Mutating a Helical Minibinder Against an SRPBCC Family Protein

The starting design was a 65-residue minibinder that laid two helices against the strands of its target, an SRPBCC family protein from Actinomycetota. Every structure and outcome described here came from computational prediction, and none from a laboratory experiment.

Target sequence: MIGMAKQPGDPADVVSIRIDAPPEKVWHLVSDLARMGRYSPENRGGWWIKGKPGEAGSWFQGFNRHRWVPWLTHAKVVESRRPYVFAFDVLESRARWTYRLEADGEATVVTETREITKRPPLPSRVISDSGVIGKDRDELMTSGMRATLEAMKAELEA

Starting binder sequence: MARERFAAVSSELFRALIDRYDRGELDEEALIAEGSAMTAGMMSTNLEEQIARMRRKLRELRAAQ

A model of the two together, with the target as the first chain:
């Protein structure tokens, strides 16, 4: 069964993990988009291009590649409330990513959320995996989101 | 290398467009259009031509100030 592409108002993709590190330590990682990109095998780097790095209103340009297909992303930080909330909008996908950190004793519960905030353009940023329009996309998305959180956990607890 | 130069120019151009967007002189669709053009340019067989395109546009934006 082929599902429909996610639209504004659809339920967000949500993944949570508990990391044995205090919120400040976790926040320094999630608020650094260049470092967060290292948990994606497709990321090739990126730069803060406007504003004060990591603060609301700042912009980050990411460089990505999967096999032969490169693409650029442009993210605007929309919320940065240290050490509890870091959120940014990715221009190309019309998606808002939110990292919410909640203290749990000496540890942190990290909730990673992705939601579509505006109708996105055609999915040109994806290398034409057009055979999978919406059907398993939610599972692929949350699997990738969980992999990112697990990599962060491994690094922060080492 | 051409990849590094492409990255630098694309960053500089997009920053200039964001500046205009922040002043209300461009809408969000214009930012997305250039972002898409940059991504398409990365797939081009002639990266130098894409760098030249972006440099021309940057000069035009700066000349219009």
């Amino acid at each position: 069964m082929i599902g429909m592409a996610k639209q504004p108002g659809d339920p967000a993709d949500v993944v949570s993990i508990r990391i044995d590190a205090p919120p400040e330590k976790v926040w320094h990682l999630v608020s650094d988009l260049a470092r967060m990109g290292r948990y994606s095998p497709e990321n090739r780097g990126g730069w803060w291009i406007k504003g004060k790095p990591g603060e609301a209103g700042s912009w980050f340009q990411g460089f990505n590649r999967h096999r032969w297909v490169p693409w650029l992303t442009h993210a605007k930080v929309v919320e940065s409330r240290r050490p509890y909330v870091f959120a940014f909008d990715v221009l190309e996908s019309r998606a808002r990513w939110t990292y919410r950190l909640e203290a749990d004793g000496e540890a942190t519960v990290v909730t990673e959320t992705r939601e579509i905030t505006k109708r996105p353009p055609l999915p040109s940023r994806v290398i034409s995996d057009s055979g999978v329009i919406g059907k398993d996309r939610d599972e692929l998305m949350t699997s990738g989101m969980r992999a990112t959180l697990e990599a962060m956990k491994a690094e922060l607890e080492a | 290398m051409a990849r590094e130069r492409f990255a630098a120019v694309s960053s500089e151009l997009f920053r200039a467009l964001i500046d205009r967007y922040d002043r209300g002189e461009l809408d969000e669709e214009a930012l997305i259009a250039e972002g898409s053009a940059m991504t398409a340019g990365m797939m081009s067989t002639n990266l130098e031509e894409q760098i030249a395109r972006m440099r021309r546009k940057l000069r035009e934006l700066r000349a219009a100030q």

The binder's first helix ran across the target's Trp47, Ile49, Trp59 and Phe63, with Asp19 and Asp22 forming salt bridges to the target's Lys50. The second helix covered the target's Leu91 and the stretch from Pro70 to Leu72, and paired acidic side chains with Arg94 and Lys118. Throughout, residues numbered 43 or lower belong to the binder, and those numbered 47 or higher to the target.

The first design carried I18A. In the first helix, Ile18 had rested against the target's Ile49, Lys50 and Trp59. The design ranked higher than the start, and the mutation was kept. Ala18 touched only Trp59, but its neighbors gained contacts: Phe14 with Trp59, and Arg15 and Asp19 with Lys50. The smaller side chain probably let the helix settle closer to the strands.

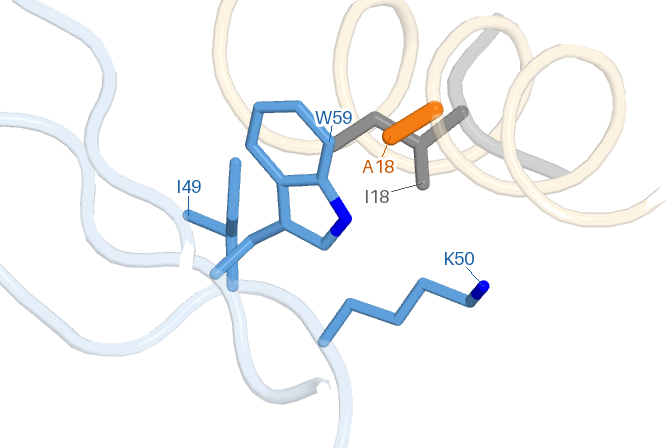
I18A beside the target's Ile49, Lys50 and Trp59, with the old side chain in gray, the new one in orange and target residues in blue. Only one of the repeated predictions is pictured each time, with dashes for its possible hydrogen bonds; the description keeps to bonds found in a majority of the models.

The next design combined D22R and E29D. In the best design so far, Asp22 formed salt bridges with the target's Lys50 and Lys76 and a hydrogen bond with Trp59, while Glu29 paired with Arg94. The design scored far below it, and the binder could not be placed with confidence. An arginine between lysines would replace attraction with repulsion, although the shorter acid at position 29 may also have contributed.

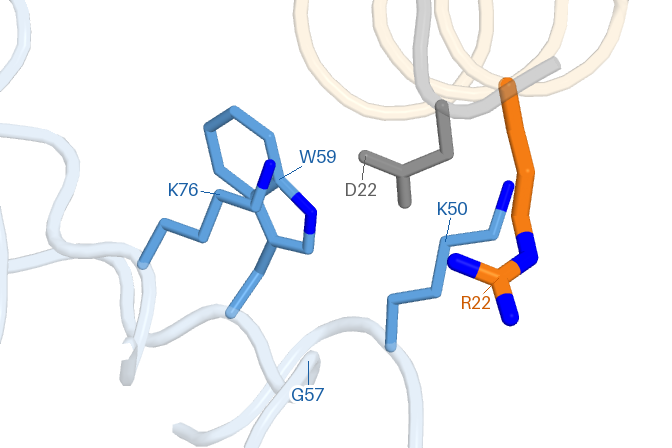
D22R with the target's Lys50, Gly57, Trp59 and Lys76.

A7I and M43Q altered one residue in each helix. Ala7 had touched the target's Trp47 and Phe63, and Met43 had lain against Pro70. The modelled interface improved, and both mutations joined I18A in the best design so far. Ile7 leaned on Trp47, while Gln43 stayed against Pro70 and added a hydrogen bond to its backbone. Either the larger nonpolar surface or the new polar bond could explain the gain.

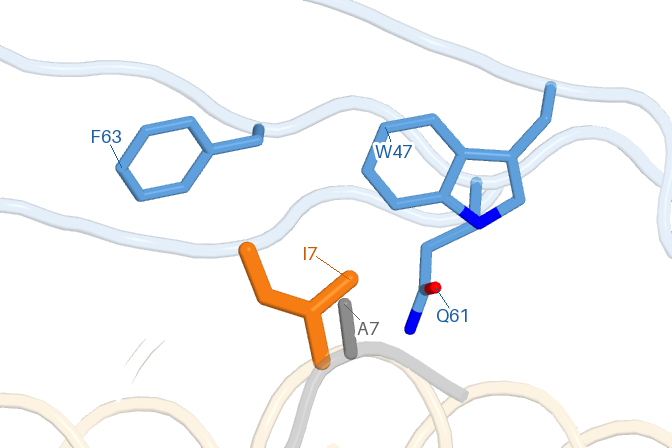
A7I with the target's Trp47, Gln61 and Phe63.

E28V and T39S both lay in the second helix. Glu28 had contacted the target's Leu91 and formed salt bridges with Arg94 and Lys118; Thr39 had touched Trp71 and hydrogen-bonded to the backbone of Leu72. The design ranked about level with the best so far and was not kept. Ser39 preserved both interactions, as its hydroxyl group would allow. Val28 only grazed Leu91 and Lys118, suggesting that the lost salt bridges mattered little.

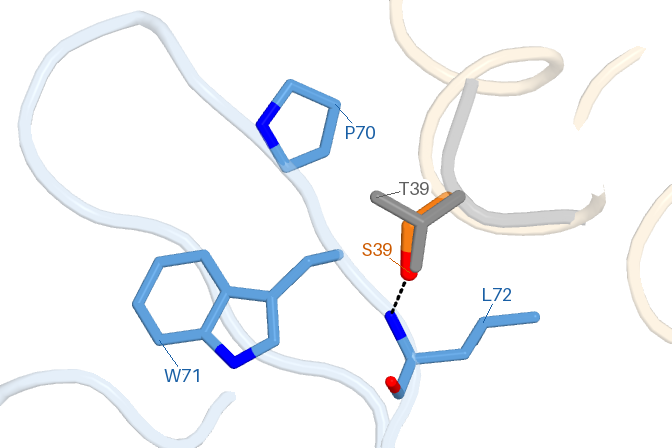
T39S with the target's Pro70, Trp71 and Leu72.

In the first helix, S11H was paired with R15E. Ser11 had hydrogen-bonded to the target's Trp47 and Gln61, and Arg15 had lain along Ile49 and Lys50. Predicted binding was essentially unchanged, and neither mutation was retained. His11 kept the bond to Gln61 and rested on Trp47 and Ile49. Glu15 touched Lys50 without forming a salt bridge, so a complementary charge brought no evident benefit.

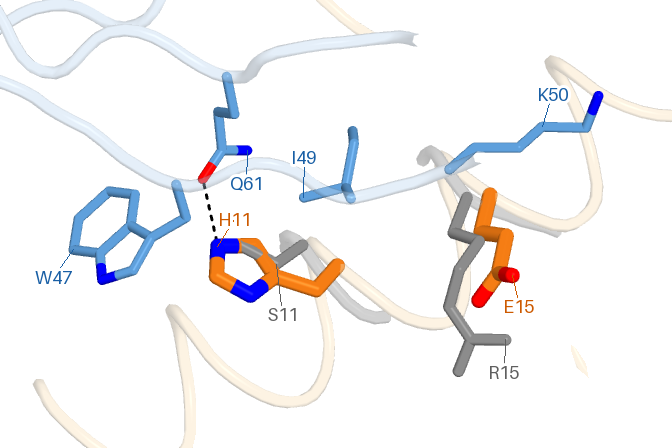
S11H and R15E with the target's Trp47, Ile49, Lys50 and Gln61.

Another design carried F6L and D22G. Phe6 had only brushed the target's Leu72, whereas Asp22 bonded to Lys50, Lys76 and Trp59. This design ranked far lower than the best so far, with no reliable placement on the target. Glycine removes the carboxylate and tends to weaken a helix, making D22G the likelier cause, though it was not tested alone.

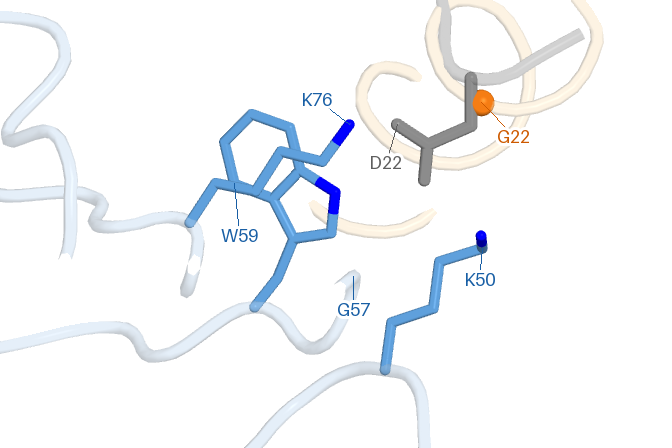
D22G, laid onto the earlier design's pose, with the target's Lys50, Gly57, Trp59 and Lys76.

Y21L and D22P changed adjacent residues. Tyr21 had rested on the target's Trp59, next to the salt bridges of Asp22. The pair was predicted to impair binding. Neither new residue held a consistent contact, and although Ala18 now reached Lys50, Arg15 and Asp19 no longer lay against it. Losing an aromatic ring and a charge, while adding a proline that cannot donate a backbone hydrogen bond, probably unsettled this end of the helix.

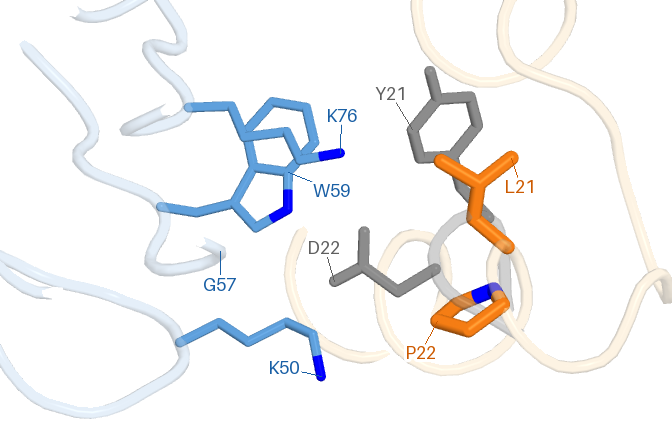
D22P and Y21L with the target's Lys50, Gly57, Trp59 and Lys76.

F14L was made on its own. Phe14 had sat among the target's Ile49, Trp59, His74 and Leu91. The design scored about the same as the best so far, which therefore kept its phenylalanine. Leu14 no longer reached Leu91 but held the other contacts. A sizeable nonpolar side chain apparently sufficed here, even without a ring.

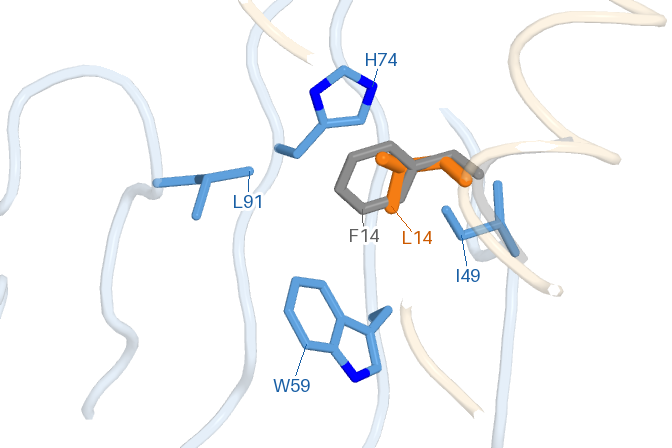
F14L with the target's Ile49, Trp59, His74 and Leu91.

E28Y and M42W placed aromatic rings on the second helix. Glu28 had met the target's Leu91, Arg94 and Lys118, and Met42 had nestled against Phe63, Pro70 and Leu72. The modelled interface deteriorated. Tyr28 stayed against the same partners and hydrogen-bonded to the backbone of Leu91, but Trp42 found no lasting contact, and Thr39 and Gln43 lost their bonds to the target's backbone. Tryptophan may have been too bulky for the site, displacing its neighbors.

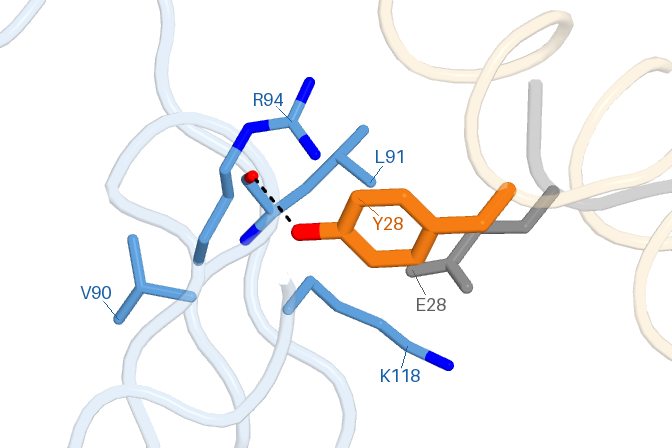
E28Y with the target's Val90, Leu91, Arg94 and Lys118.

S10A came together with A18L. Ser10 had hydrogen-bonded to the target's Gln61, and Ala18 had touched Trp59. The result fell far below the best design so far. Ala10 bonded to Gln61 through its backbone and touched Leu72, while Leu18 met Lys50 and Trp59. However, Arg15 and Asp19 lost their packing against Lys50, and Tyr21 left Trp59. This partly reversed the effect of I18A, suggesting that bulk at position 18 propped the helix away, although the missing serine hydroxyl may also have counted.

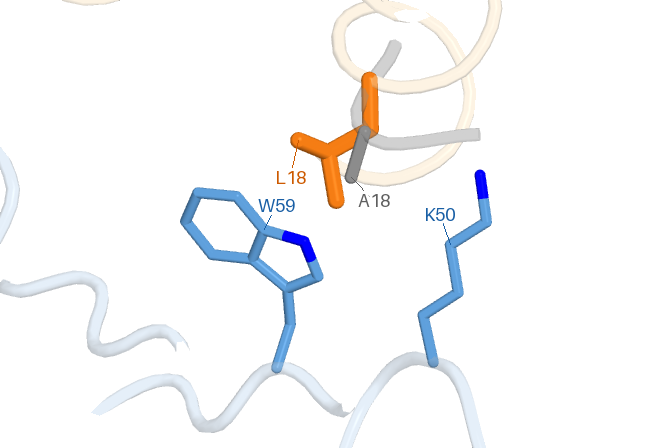
A18L with the target's Lys50 and Trp59.

Y21R and L31F approached the target's Trp59 from different helices. Tyr21 had lain against it, and Leu31 had touched both it and Leu91. The design ranked lower than the best so far. Phe31 kept the leucine's partners, but Arg21 made no persistent contact. Losing the tyrosine ring, and adding positive charge near the target's lysines, was a plausible cause, though crowding by Phe31 could not be excluded.

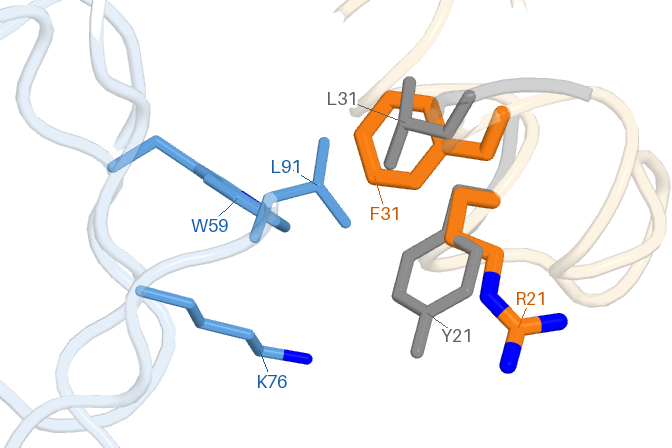
L31F and Y21R with the target's Trp59, Lys76 and Leu91.

F14A and A18L shifted bulk along the first helix. Phe14 had contacted the target's Ile49, Trp59, His74 and Leu91, and Ala18 only Trp59. Predicted binding was greatly impaired. Ala14 scarcely reached the target, Leu18 lay on Ile49 and Trp59, and Leu31 lost Trp59. The design probably left a gap where a large side chain was useful and crowded a place better suited to a small one.

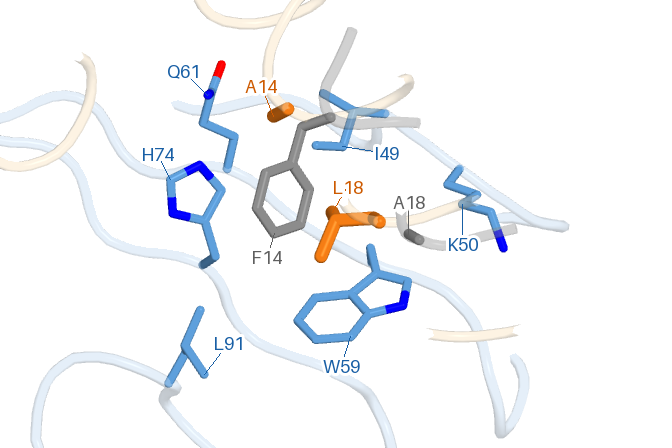
F14A and A18L with the target's Ile49, Lys50, Trp59, Gln61, His74 and Leu91.

F14L was next combined with M42R. Phe14 had occupied the patch around the target's Ile49 and His74, and Met42 the one formed by Phe63, Pro70 and Leu72. The design ranked far below the best so far. Leu14 touched Ile49, Gln61 and His74, but Arg42 merely skimmed Trp68, Val69 and Pro70, and the bonds from Thr39 and Gln43 to the target's backbone disappeared. Because F14L alone had been neutral, the evidence pointed to M42R, whose charge would be poorly accommodated in a nonpolar site.

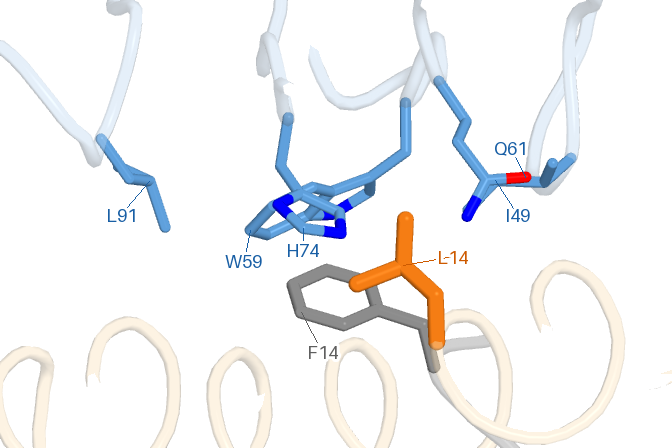
F14L with the target's Ile49, Trp59, Gln61, His74 and Leu91.

G35A and M42L were made in the second helix. Gly35 had made only faint contact with the target's His74 and Glu92, while Met42 lay against Phe63, Pro70 and Leu72. This design scored above the best so far and replaced it, so both mutations were carried forward. Leu42 kept the methionine's partners and added Trp71; Ala35 still touched the target only lightly. Leucine may have fitted the site more snugly, and alanine may have steadied the helix, but their effects were not separated.

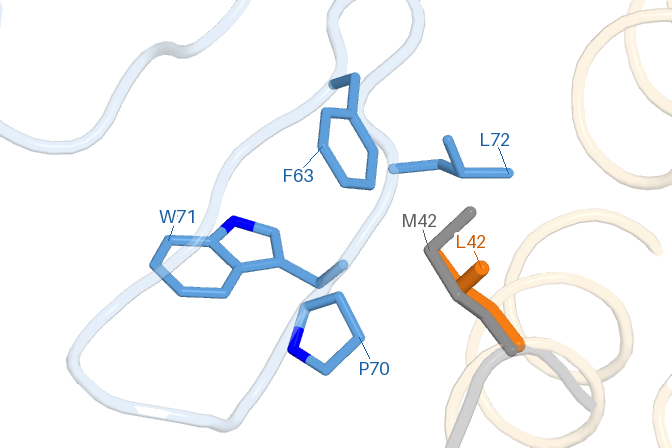
M42L with the target's Phe63, Pro70, Trp71 and Leu72.

D22W and M38E followed. Asp22 had retained its bonds to the target's Lys50, Lys76 and Trp59, and Met38 lay just within reach of Leu72 and His74. The design ranked far lower than the best so far and gave no trustworthy binding arrangement. Tryptophan could not replace the salt bridges, and Glu38 may have brought a charge too near Leu72, so either mutation could have done harm.

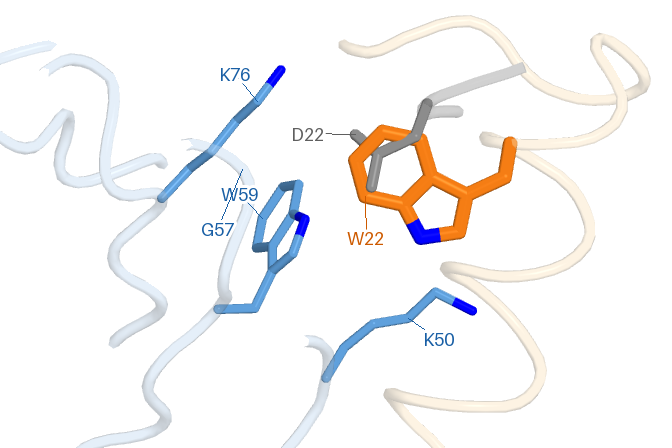
D22W with the target's Lys50, Gly57, Trp59 and Lys76.

R3H and S10Y changed the early turns of the first helix. Arg3 had rested on the target's Phe63, close to the like charge of Arg65, and Ser10 had bonded to Gln61. The modelled interface deteriorated sharply. His3 had no stable partner. Tyr10 touched Gln61, Leu72 and His74 and hydrogen-bonded to the histidine, but Arg15 lost Ile49 and Thr39 lost its bond to Leu72. The large ring may have gained its own contacts by pushing both helices out of position.

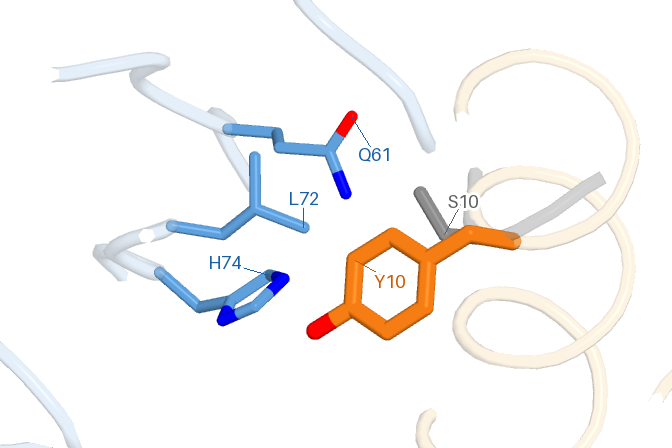
S10Y with the target's Gln61, Leu72 and His74.

F6V was paired with L31W. Phe6 had been in slight contact with the target's Leu72, and Leu31 had spanned Trp59 and Leu91. The mutations were predicted to weaken binding. Val6 had no regular contact, while Trp31 kept the old partners, reached His74 and hydrogen-bonded to Glu92. Meanwhile Phe14 lost Ile49 and Trp59, and Ile7 lost Phe63, suggesting that the tryptophan found room at the expense of the first helix.

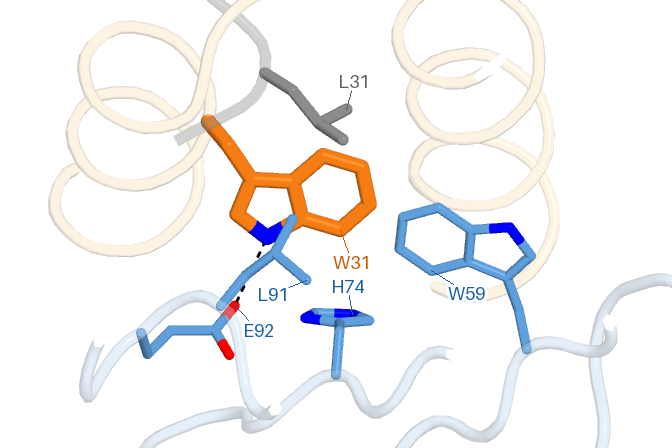
L31W with the target's Trp59, His74, Leu91 and Glu92.

D19E and E28F both replaced acidic residues. Asp19 had formed a salt bridge with the target's Lys50, and Glu28 with Arg94 and Lys118. The ranking hardly moved, and the mutations were not adopted. Glu19 touched Lys50 without the salt bridge, and Phe28 lay against Leu91, Arg94 and Lys118. The added nonpolar contact may have offset the lost charge pairs, or those pairs may have contributed little.

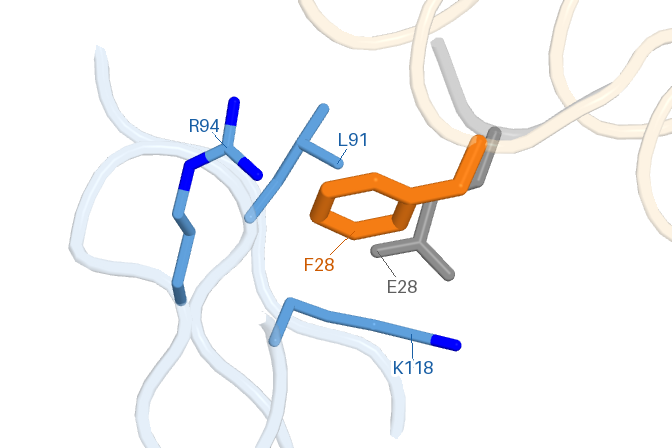
E28F with the target's Leu91, Arg94 and Lys118.

The best design overall was the one that combined A7I, I18A, G35A, M42L and M43Q. It ranked far higher than the start, and its interface was predicted with confidence.

Final binder sequence: MARERFIAVSSELFRALADRYDRGELDEEALIAEASAMTAGLQSTNLEEQIARMRRKLRELRAAQ

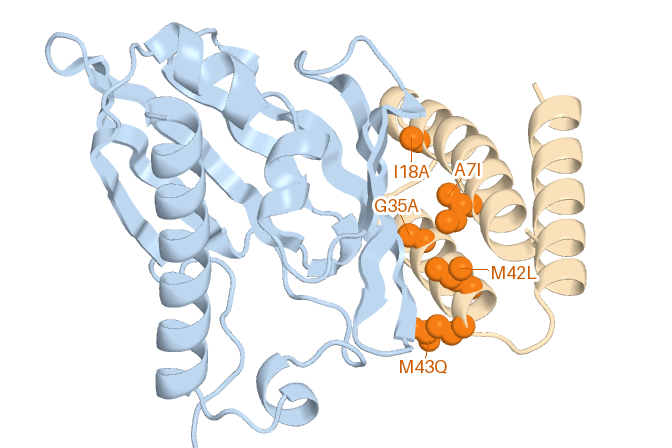
The final complex, with the target in pale blue, the binder in pale orange and the side chains that differ from the start as orange spheres.

For this target, the predictions favored nonpolar side chains matched to the available space. On the binder's first helix, that meant isoleucine at position 7 against the target's Trp47 and Phe63, phenylalanine or leucine at 14 against Ile49, Trp59 and His74, and alanine at 18 and tyrosine at 21 against Trp59. On the second helix, it meant leucine at 31 against Trp59 and Leu91, alanine at 35, and leucine at 42 against Phe63 and Pro70 to Leu72.

Among polar residues, the predictions favored Asp22 beside the target's Lys50 and Lys76, since every design lacking it ranked lower, though each carried a second mutation. They also favored serine at 10 beside Gln61, threonine or serine at 39 for the backbone of Leu72, and glutamine at 43 for that of Pro70. Positions 11, 15, 19 and 28 appeared more tolerant. The changes to avoid, judged mostly from paired mutations, were added bulk at 10, 18 and 31, alanine at 14, loss of the ring at 21 or the acid at 22, and tryptophan or arginine at 42.